Our target was a protein containing a DUF1902 domain, and the sequence used may cover only that domain. The site combined several strands with neighbouring helices and loops, offering acidic, polar and hydrophobic side chains.

The target sequence was: MKPVQFLLRGYAEHKDGVWQAFCIDLCLAVQGESREEVIRKLHEQTYDYLKDIFEGEDYPYAAQLLARKAPLVQRLKYHYLAYREQVSRLRDVFTFKDAMPLKLA

The binder was an antibody Fv, which began as: VH: EVQLQQSGPELVKPGASVKISCKASGYTSTIKNMHWVKQSHGKSLEWVGYTYGSKGNTGYNQKFKSKATLTLDNSSRTAYMELRSLTSEDSAVYYCVREQFVGIGFILMYWGQGTTLTVSS VL: DIKMTQSPSSMYASLGERVTITCKASQGIYDLLSWFQQKPGKSPKTLIYRTSNLADGVPSRFSGSGSGQDYSLTISSLEYEDMGIYYCLQLGSLPQTFGAGTKLELK

This is the structural model for those sequences.
């Protein structure tokens, strides 16, 4: 049995006292009070989203839900930010690319 | 295909709290997400916040963060919004809105019938 | 907060007329814009999501377009059942914010 992994890609930004994080490959978003909290919430939401698809009520819609990308402009913003981080450290925004194991029953 | 049934109208006194419920029925058995929207008489709609997931993750409009508490009970397929320290400014119709799918993607699709809250002294 | 400026605030139109309602965001919203219709005494009904995607069961005479800060809803040929108030909602930044509404009435 092989492990199943999902590559969680996106960015988070701090605006008006609130952190927001976006998954660009599944068009998911969360809000949090810190960098750590917003990433934890996005991991939890992404896991629940995928679980609802593979083991839950969204299974009949799996093809469309797994293909649901963030809007093009938002995906381009991710790539722009990833490039910006290669040349300078950003304080109110960051990108992430995290492998997350899927322990689906 | 999802139908949302909200609790009935509320008439309450200033300073009290109220808990509005929103029960999902229809083709999905789990709601897992719910948004709440306030509509004041003669005013635009305002997004209050959302709940998502079994761990009760929430996001709030900062305007409502000290006013509202959003919860979700997946076993009963019911979402709740508690409003506290009520004033006449809180008088409005409140809607629950579920996204098209169980997961969060900000595609507001299914609206409840609305719950009228009247705060009067 | 992103301010959504919706125009016009109200309008009169004849059956069969092409109707356009606009929303302007105070900053870019990444095409994350929805349109809703609300008839008197009823809940809002979702018409369009993500700028141009027609919700299930919505007649094809409705269409949406736009990018950046400027978005529009078009009814290609107005029908009697299209009377009501139309709202836009941006979802590109939290908090999500609605326009003030456009009341559409028949002449």
């Amino acid at each position: 049995m092989k492990p199943v992994q999902f590559l969680l890609r996106g960015y988070a930004e701090h605006k008006d006292g609130v952190w927001q994080a976006f998954c660009i490959d599944l068009c998911l978003a969360v809000q949090g009070e810190s960098r750590e909290e917003v990433i934890r919430k996005l991991h939890e939401q992404t896991y629940d989203y995928l679980k609802d698809i593979f083991e839950g009520e969204d299974y009949p819609y799996a093809a469309q839900l797994l293909a649901r990308k963030a809007p093009l402009v938002q995906r381009l913003k991710y790539h722009y930010l990833a490039y910006r981080e290669q040349v300078s450290r950003l304080r109110d925004v960051f990108t992430f690319k995290d492998a997350m194991p899927l322990k689906l029953a | 295909e999802v139908q949302l049934q909200q609790s009935g109208p509320e008439l309450v006194k200033p300073g009290a709290s109220v808990k509005i419920s929103c029960k999902a029925s229809g083709y999905t058995s789990t709601i897992k997400n719910m948004h709440w929207v306030k509509q004041s008489h003669g005013k635009s709609l305002e997004w209050v916040g959302y709940t998502y997931g079994s761990k009760g993750n929430t996001g709030y409009n900062q305007k409502f963060k000290s006013k509202a508490t959003l919860t979700l009970d997946n076993s009963s397929r019911t979402a709740y919004m508690e409003l506290r320290s009520l004033t006449s400014e809180d008088s409005a119709v409140y809607y629950c809105v579920r996204e098209q799918f169980v997961g969060i993607g900000f595609i507001l699709m299914y609206w409840g019938q609305g719950t009228t809250l009247t705060v009067s002294s | 907060d992103i301010k959504m400026t919706q125009s016009p605030s109200s309008m009169y139109a004849s059956l069969g007329e092409r109707v356009t309602i606009t929303c302007k965001a105070s900053q870019g919203i990444y095409d994350l814009l929805s349109w809703f219709q609300q008839k008197p005494g009823k809940s809002p009904k979702t018409l369009i999501y993500r700028t141009s995607n027609l919700a299930d069961g919505v007649p094809s005479r409705f269409s949406g377009s736009g990018s950046g800060q400027d978005y529009s809803l078009t009814i290609s040929s107005l029908e009697y059942e299209d009377m009501g108030i139309y709202y836009c909602l941006q979802l590109g930044s939290l908090p999500q914010t609605f326009g003030a509404g456009t009341k559409l009435e028949l002449k």

Every structure and binding effect you will meet here was computed; none was measured in a laboratory. Binder residues are labelled heavy or light and numbered sequentially along each chain, and all other residues belong to the target. Each round mutated the best design so far, which I call the reference.

We began with heavy Gly105→Asp, which, per the model, probably lowered affinity a great deal. The glycine in CDR-H3 had only grazed the target's Cys27 and Arg68, and the variant had no reliable pose. Perhaps the loop needed glycine's flexibility or lacked room for a charged side chain.

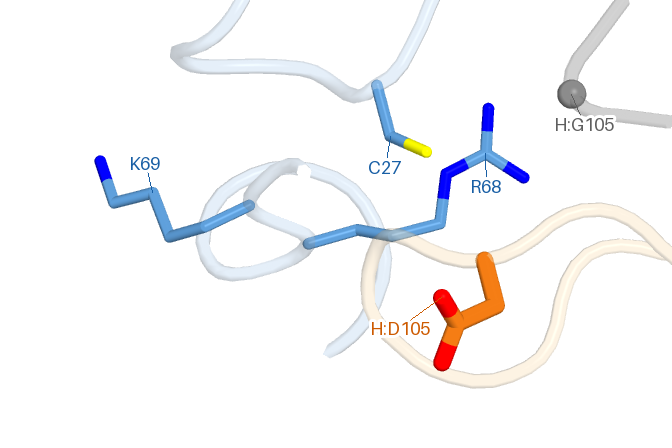
Heavy Gly105→Asp is laid onto the earlier pose near Cys27, Arg68 and Lys69, with the old side chain gray, the new one orange and target residues blue. In every panel, a dashed line is a polar contact in that particular model; only those that persist from model to model count as bonds in the text.

With heavy Val102→Thr, the binder was predicted to grip far worse. This CDR-H3 valine had packed against Asp52 and Asp58 and hydrogen-bonded to Asp58 through its backbone. Threonine merely brushed Arg68, and contacts elsewhere loosened. The two are similar in shape, so replacing a methyl with a hydroxyl may have cost needed nonpolar surface.

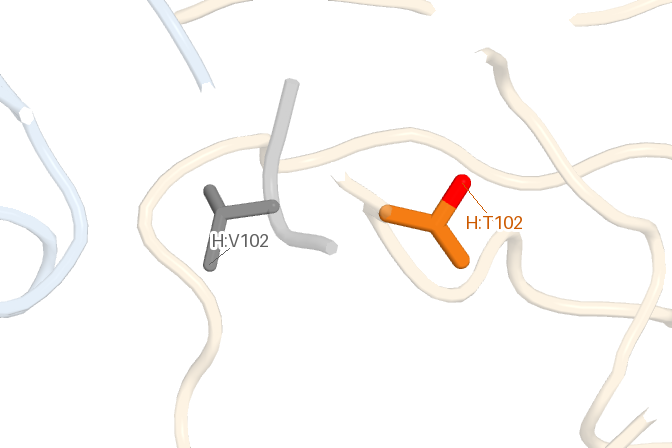
Heavy Val102→Thr is shown with the old binder laid onto the new pose, and no target residue close enough to draw.

Carrying heavy Tyr52→Asn, the binder formed a modelled interaction far weaker than the reference's. The CDR-H2 tyrosine had rested on Gln45 and Asp48 and hydrogen-bonded to the backbone of Gln45 and Tyr49. Asparagine kept only the packing on Gln45, and heavy Val102 and heavy Ile104 lost packing too. In this setting, the ring seemed to steady its neighbours.

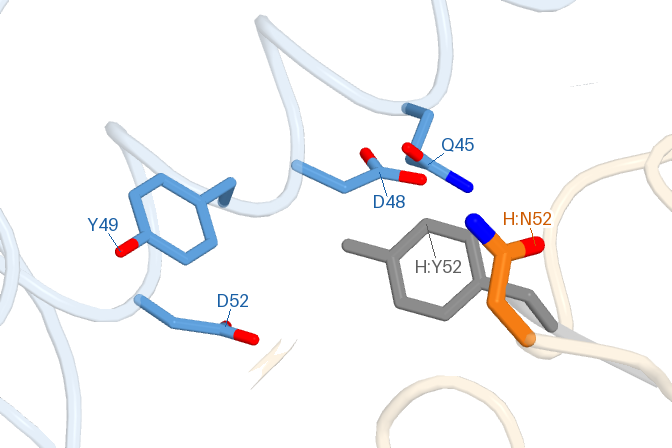
Heavy Tyr52→Asn is shown with Gln45, Asp48, Tyr49 and Asp52.

After heavy Gly53→Glu/heavy Ser54→Ala/light Arg50→Lys, predicted binding moved sharply downward. Both heavy residues had skimmed Asp48, while light Arg50 had packed on Pro71 and bonded to the Lys69 backbone, close to the like-charged Arg68. No dependable pose emerged. A glutamate beside Asp48 could have been repelled, but the three effects could not be separated.

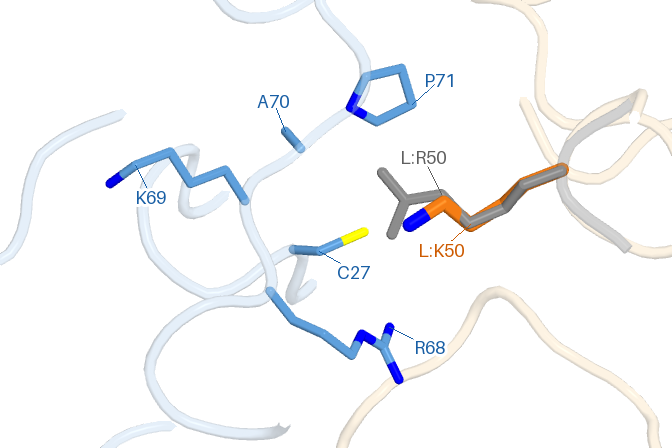
Light Arg50→Lys is shown with Arg68, Lys69, Ala70 and Pro71.

Per the model, heavy Ile104→Phe probably left affinity about unchanged. Isoleucine had packed on Gln45, whereas phenylalanine lay against Ala29, and heavy Tyr52 lost its packing on Asp48. This looked like one contact traded for another, so the isoleucine stayed.

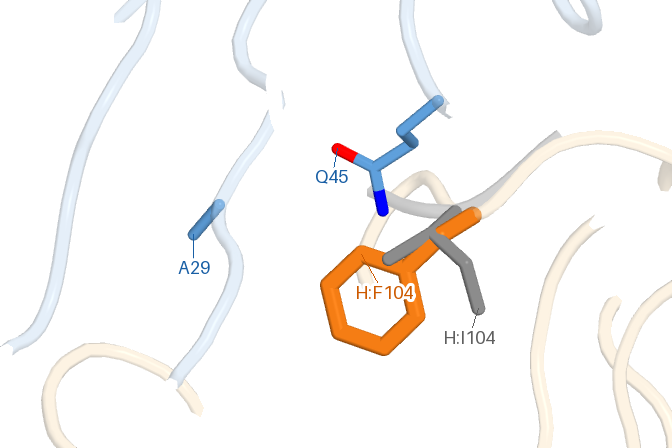
Heavy Ile104→Phe is shown with Ala29 and Gln45.

With heavy Tyr52→Gln, the computed grip was worse. Glutamine only grazed Val30, Lys41 and Gln45, without the tyrosine's hydrogen bonds. Heavy Thr28 gained a backbone bond to Glu57, but the same CDR-H3 packing was lost as with asparagine. Neither amide appeared able to replace the ring in this reference.

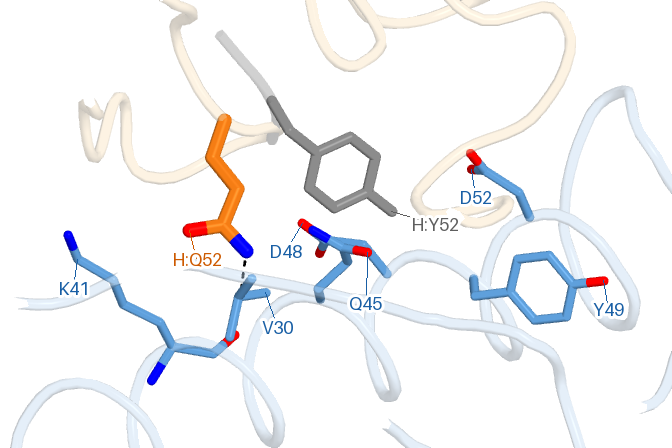
Heavy Tyr52→Gln is shown with Val30, Lys41, Gln45, Asp48 and Tyr49.

Carrying heavy Phe101→Asn, the binder had a weaker predicted interaction than the reference. This CDR-H3 ring had spread across Asp58, Tyr61, Gln64 and Leu65, whereas asparagine reached only Leu65. The salt bridge from heavy Lys32 to Asp52 also disappeared. A small polar group presumably could not cover this partly hydrophobic patch.

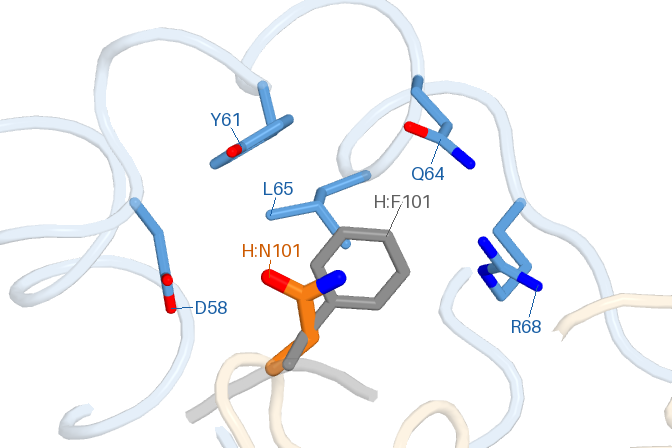
Heavy Phe101→Asn is shown with Asp58, Tyr61, Gln64 and Leu65.

Modelled binding after heavy Val102→Tyr moved upward, and this variant became the reference. Giving up valine's contacts with Asp58, tyrosine packed on Asp48 and Tyr49 and hydrogen-bonded to Asp48. Heavy Lys32 gained a salt bridge to Glu57, and heavy Ile104 a backbone bond with Ala29, while heavy Tyr52 lost its hold on Asp48 and the Gln45 backbone. Unlike threonine, tyrosine brought a broad ring along with its hydroxyl, which plausibly suited this helix surface.

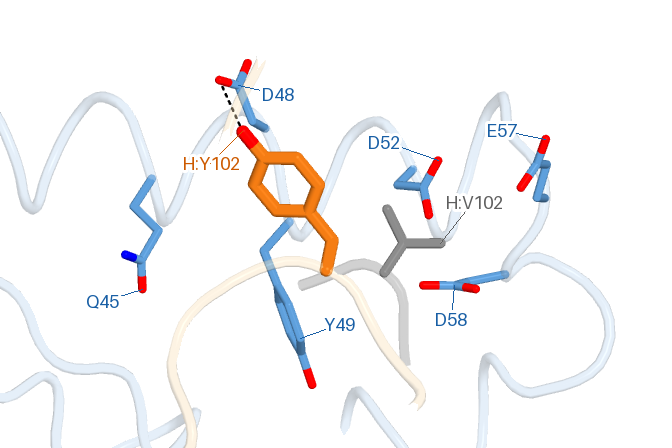
Heavy Val102→Tyr is shown with Asp48, Tyr49, Asp52 and Asp58.

According to the model, heavy Phe106→Ile probably lowered affinity. The CDR-H3 phenylalanine had packed on Ala29, while isoleucine met Cys27 and Arg68. Heavy Ser54 gained hydrogen bonds to Asp48, but heavy Tyr102 lost its own, and the backbone bond from heavy Ile104 to Ala29 vanished. The branched side chain may have unsettled the loop.

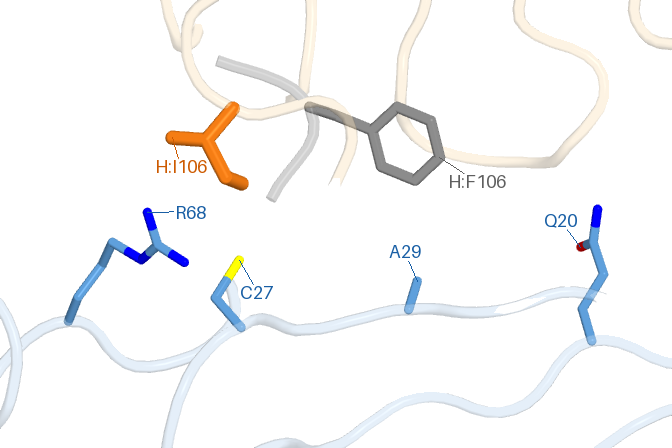
Heavy Phe106→Ile is shown with Cys27, Ala29 and Arg68.

With light Gln96→Tyr, the expected grip was about the same. This CDR-L3 glutamine had hardly reached Gln20, and tyrosine found no lasting partner. The pose shifted, and heavy Lys55 switched its salt bridge from Glu44 to Asp48. Gains and losses apparently cancelled, and the mutation was not kept.

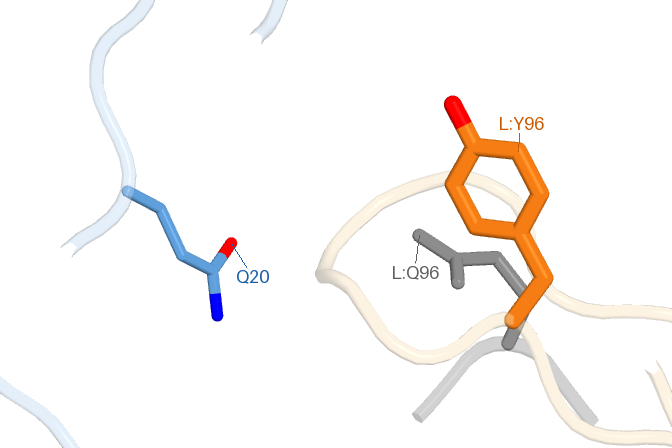
Light Gln96→Tyr is shown with Gln20.

Carrying light Leu94→Phe, the binder formed a stronger computed interaction and became the reference. The CDR-L3 leucine had packed on Gln20 and Gln31. Phenylalanine retained both, added Ala29 and Val30, and made a backbone hydrogen bond to Gln20. Light Asp1 and light Gln27 also gained bonds to Asp16 and Lys15, respectively. The flat ring likely covered the target's strands more fully.

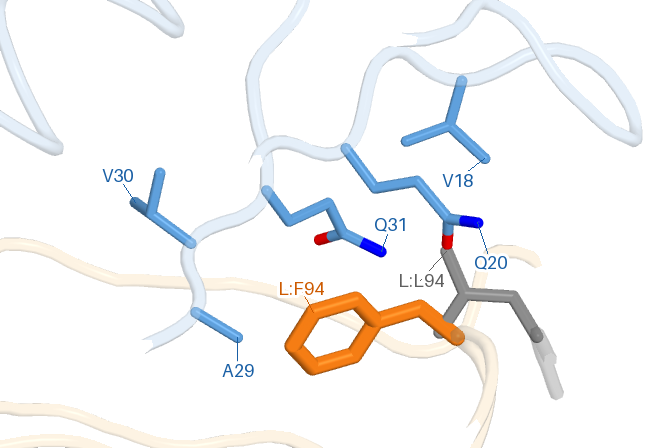
Light Leu94→Phe is shown with Gln20, Ala29, Val30 and Gln31.

After heavy Tyr52→Ser/light Tyr30→Phe/light Arg50→Lys, predicted binding rose relative to the reference, and all three were carried forward. Heavy Ser52 only brushed Gln45, dropping the tyrosine's bond to the Lys41 backbone, while heavy Ser54 gained bonds to Asp48. Light Phe30, in CDR-L1, lost the hydrogen bond to Lys77 but added Pro71 to its packing on Val73, Gln74 and Lys77. Light Lys50 made no steady contact, giving up arginine's hold on Lys69 and Pro71 but also its closeness to Arg68.

No single mutation could take the credit. Why was a small residue now tolerated at heavy 52? Possibly heavy Tyr102 had taken over the job of covering that helix.

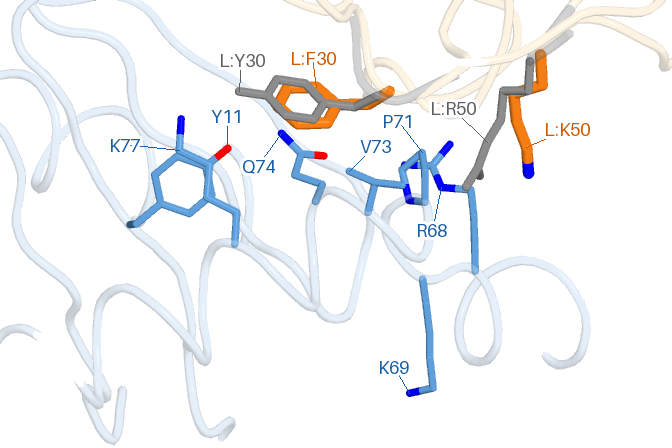
Light Tyr30→Phe/light Arg50→Lys is shown with Arg68, Lys69, Pro71, Val73, Gln74 and Lys77.

Per the model, light Gly92→Ile probably reduced affinity. The CDR-L3 glycine had just skimmed Phe22, and isoleucine did no more than graze Phe22, Pro71 and Gln74. Heavy Arg98 gained a salt bridge to Glu57, but the light chain's bonds to Lys15 and Asp16 were lost. The added bulk may have displaced that edge of the interface.

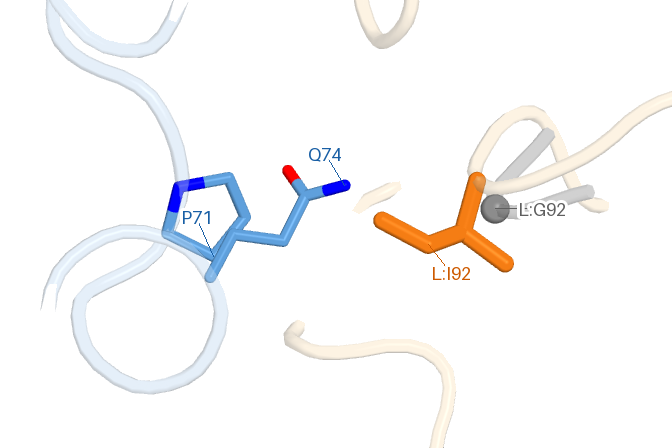
Light Gly92→Ile is shown with Pro71 and Gln74.

With heavy Tyr102→Thr/light Phe30→Tyr/light Phe94→Leu, the modelled grip was far worse. Heavy Tyr102 had packed on Gln45, Asp48 and Tyr49 and bonded to Arg68 through its backbone, whereas threonine scarcely met Arg68. Light Tyr30 lost the packing on Lys77, and light Leu94 kept only Gln31 packing and the Gln20 backbone bond. The drop agreed with the earlier single mutations at heavy 102 and light 94, though each share remained unknown.

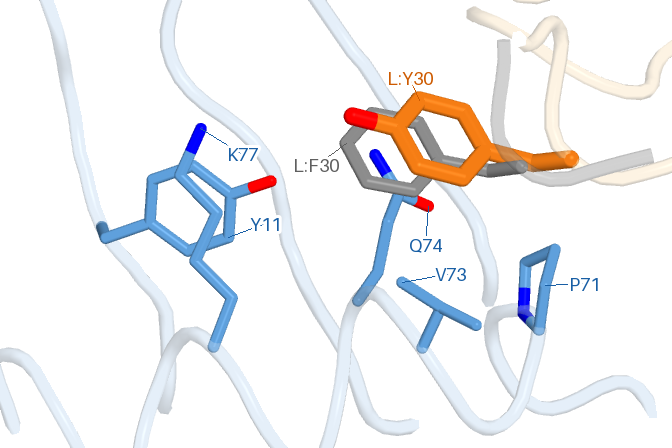
Light Phe30→Tyr is shown with Pro71, Val73, Gln74 and Lys77.

Carrying heavy Phe106→Gln, the binder formed a predicted interaction that roughly matched the reference's, and the mutation was not adopted. Phenylalanine had by now been packing on Arg68. Glutamine made no persistent contact, while heavy Arg98 gained a salt bridge to Glu57. The ring thus seemed dispensable here, and isoleucine's earlier cost may have reflected its branching or that different reference.

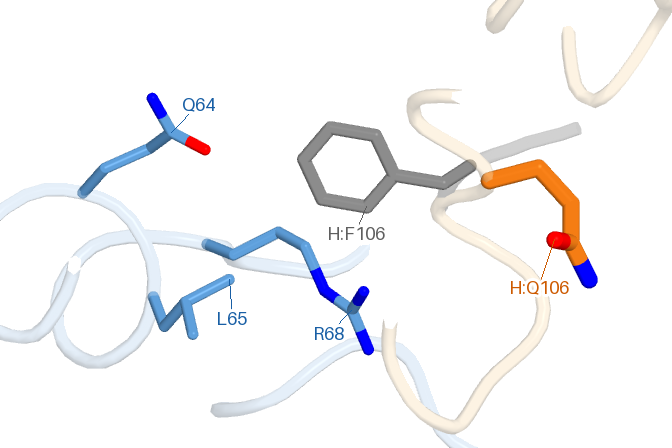
Heavy Phe106→Gln is shown with Gln64, Leu65 and Arg68.

The best design overall combined heavy Tyr52→Ser/heavy Val102→Tyr/light Tyr30→Phe/light Arg50→Lys/light Leu94→Phe. It had a confidently modelled interface and was predicted to bind far better than the start.

Its sequence was: VH: EVQLQQSGPELVKPGASVKISCKASGYTSTIKNMHWVKQSHGKSLEWVGYTSGSKGNTGYNQKFKSKATLTLDNSSRTAYMELRSLTSEDSAVYYCVREQFYGIGFILMYWGQGTTLTVSS VL: DIKMTQSPSSMYASLGERVTITCKASQGIFDLLSWFQQKPGKSPKTLIYKTSNLADGVPSRFSGSGSGQDYSLTISSLEYEDMGIYYCLQLGSFPQTFGAGTKLELK

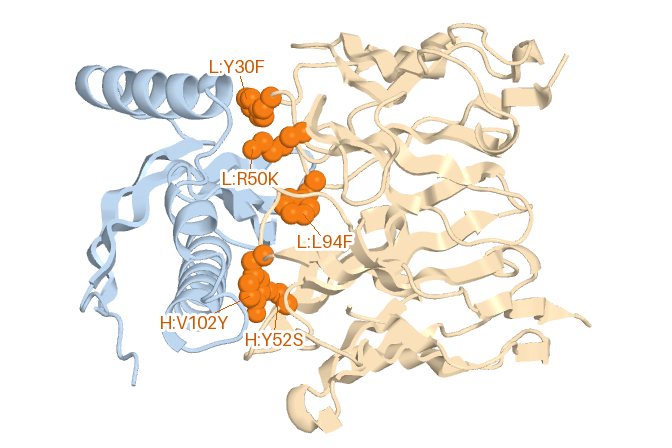
The whole final complex is shown with the target pale blue, the binder pale orange and the side chains that differ from the start as orange spheres.

So what did this target want from a binder? Above all, the predictions favored aromatic rings at three positions: heavy Phe101 on Tyr61 and Leu65, heavy Tyr102 on Gln45, Asp48 and Tyr49, and light Phe94 across Gln20 and Ala29 to Gln31. Heavy 104 accepted either large hydrophobic residue tried. Light Phe30 covered the patch around Pro71 and Val73, although its advantage over tyrosine was never isolated. Around these lay polar contacts, with heavy Lys32 facing Asp52, Glu57 and Asp58, and heavy Ser54 bonding to Asp48.

The predictions favored keeping glycine at heavy 105 and light 92. They argued against asparagine at heavy 101, threonine at heavy 102, isoleucine at heavy 106 and, with the caveat that it was only tried in combination, glutamate at heavy 53. At heavy 52, amides fared poorly in the starting design, and serine was only seen to work alongside heavy Tyr102 and the accompanying light-chain mutations.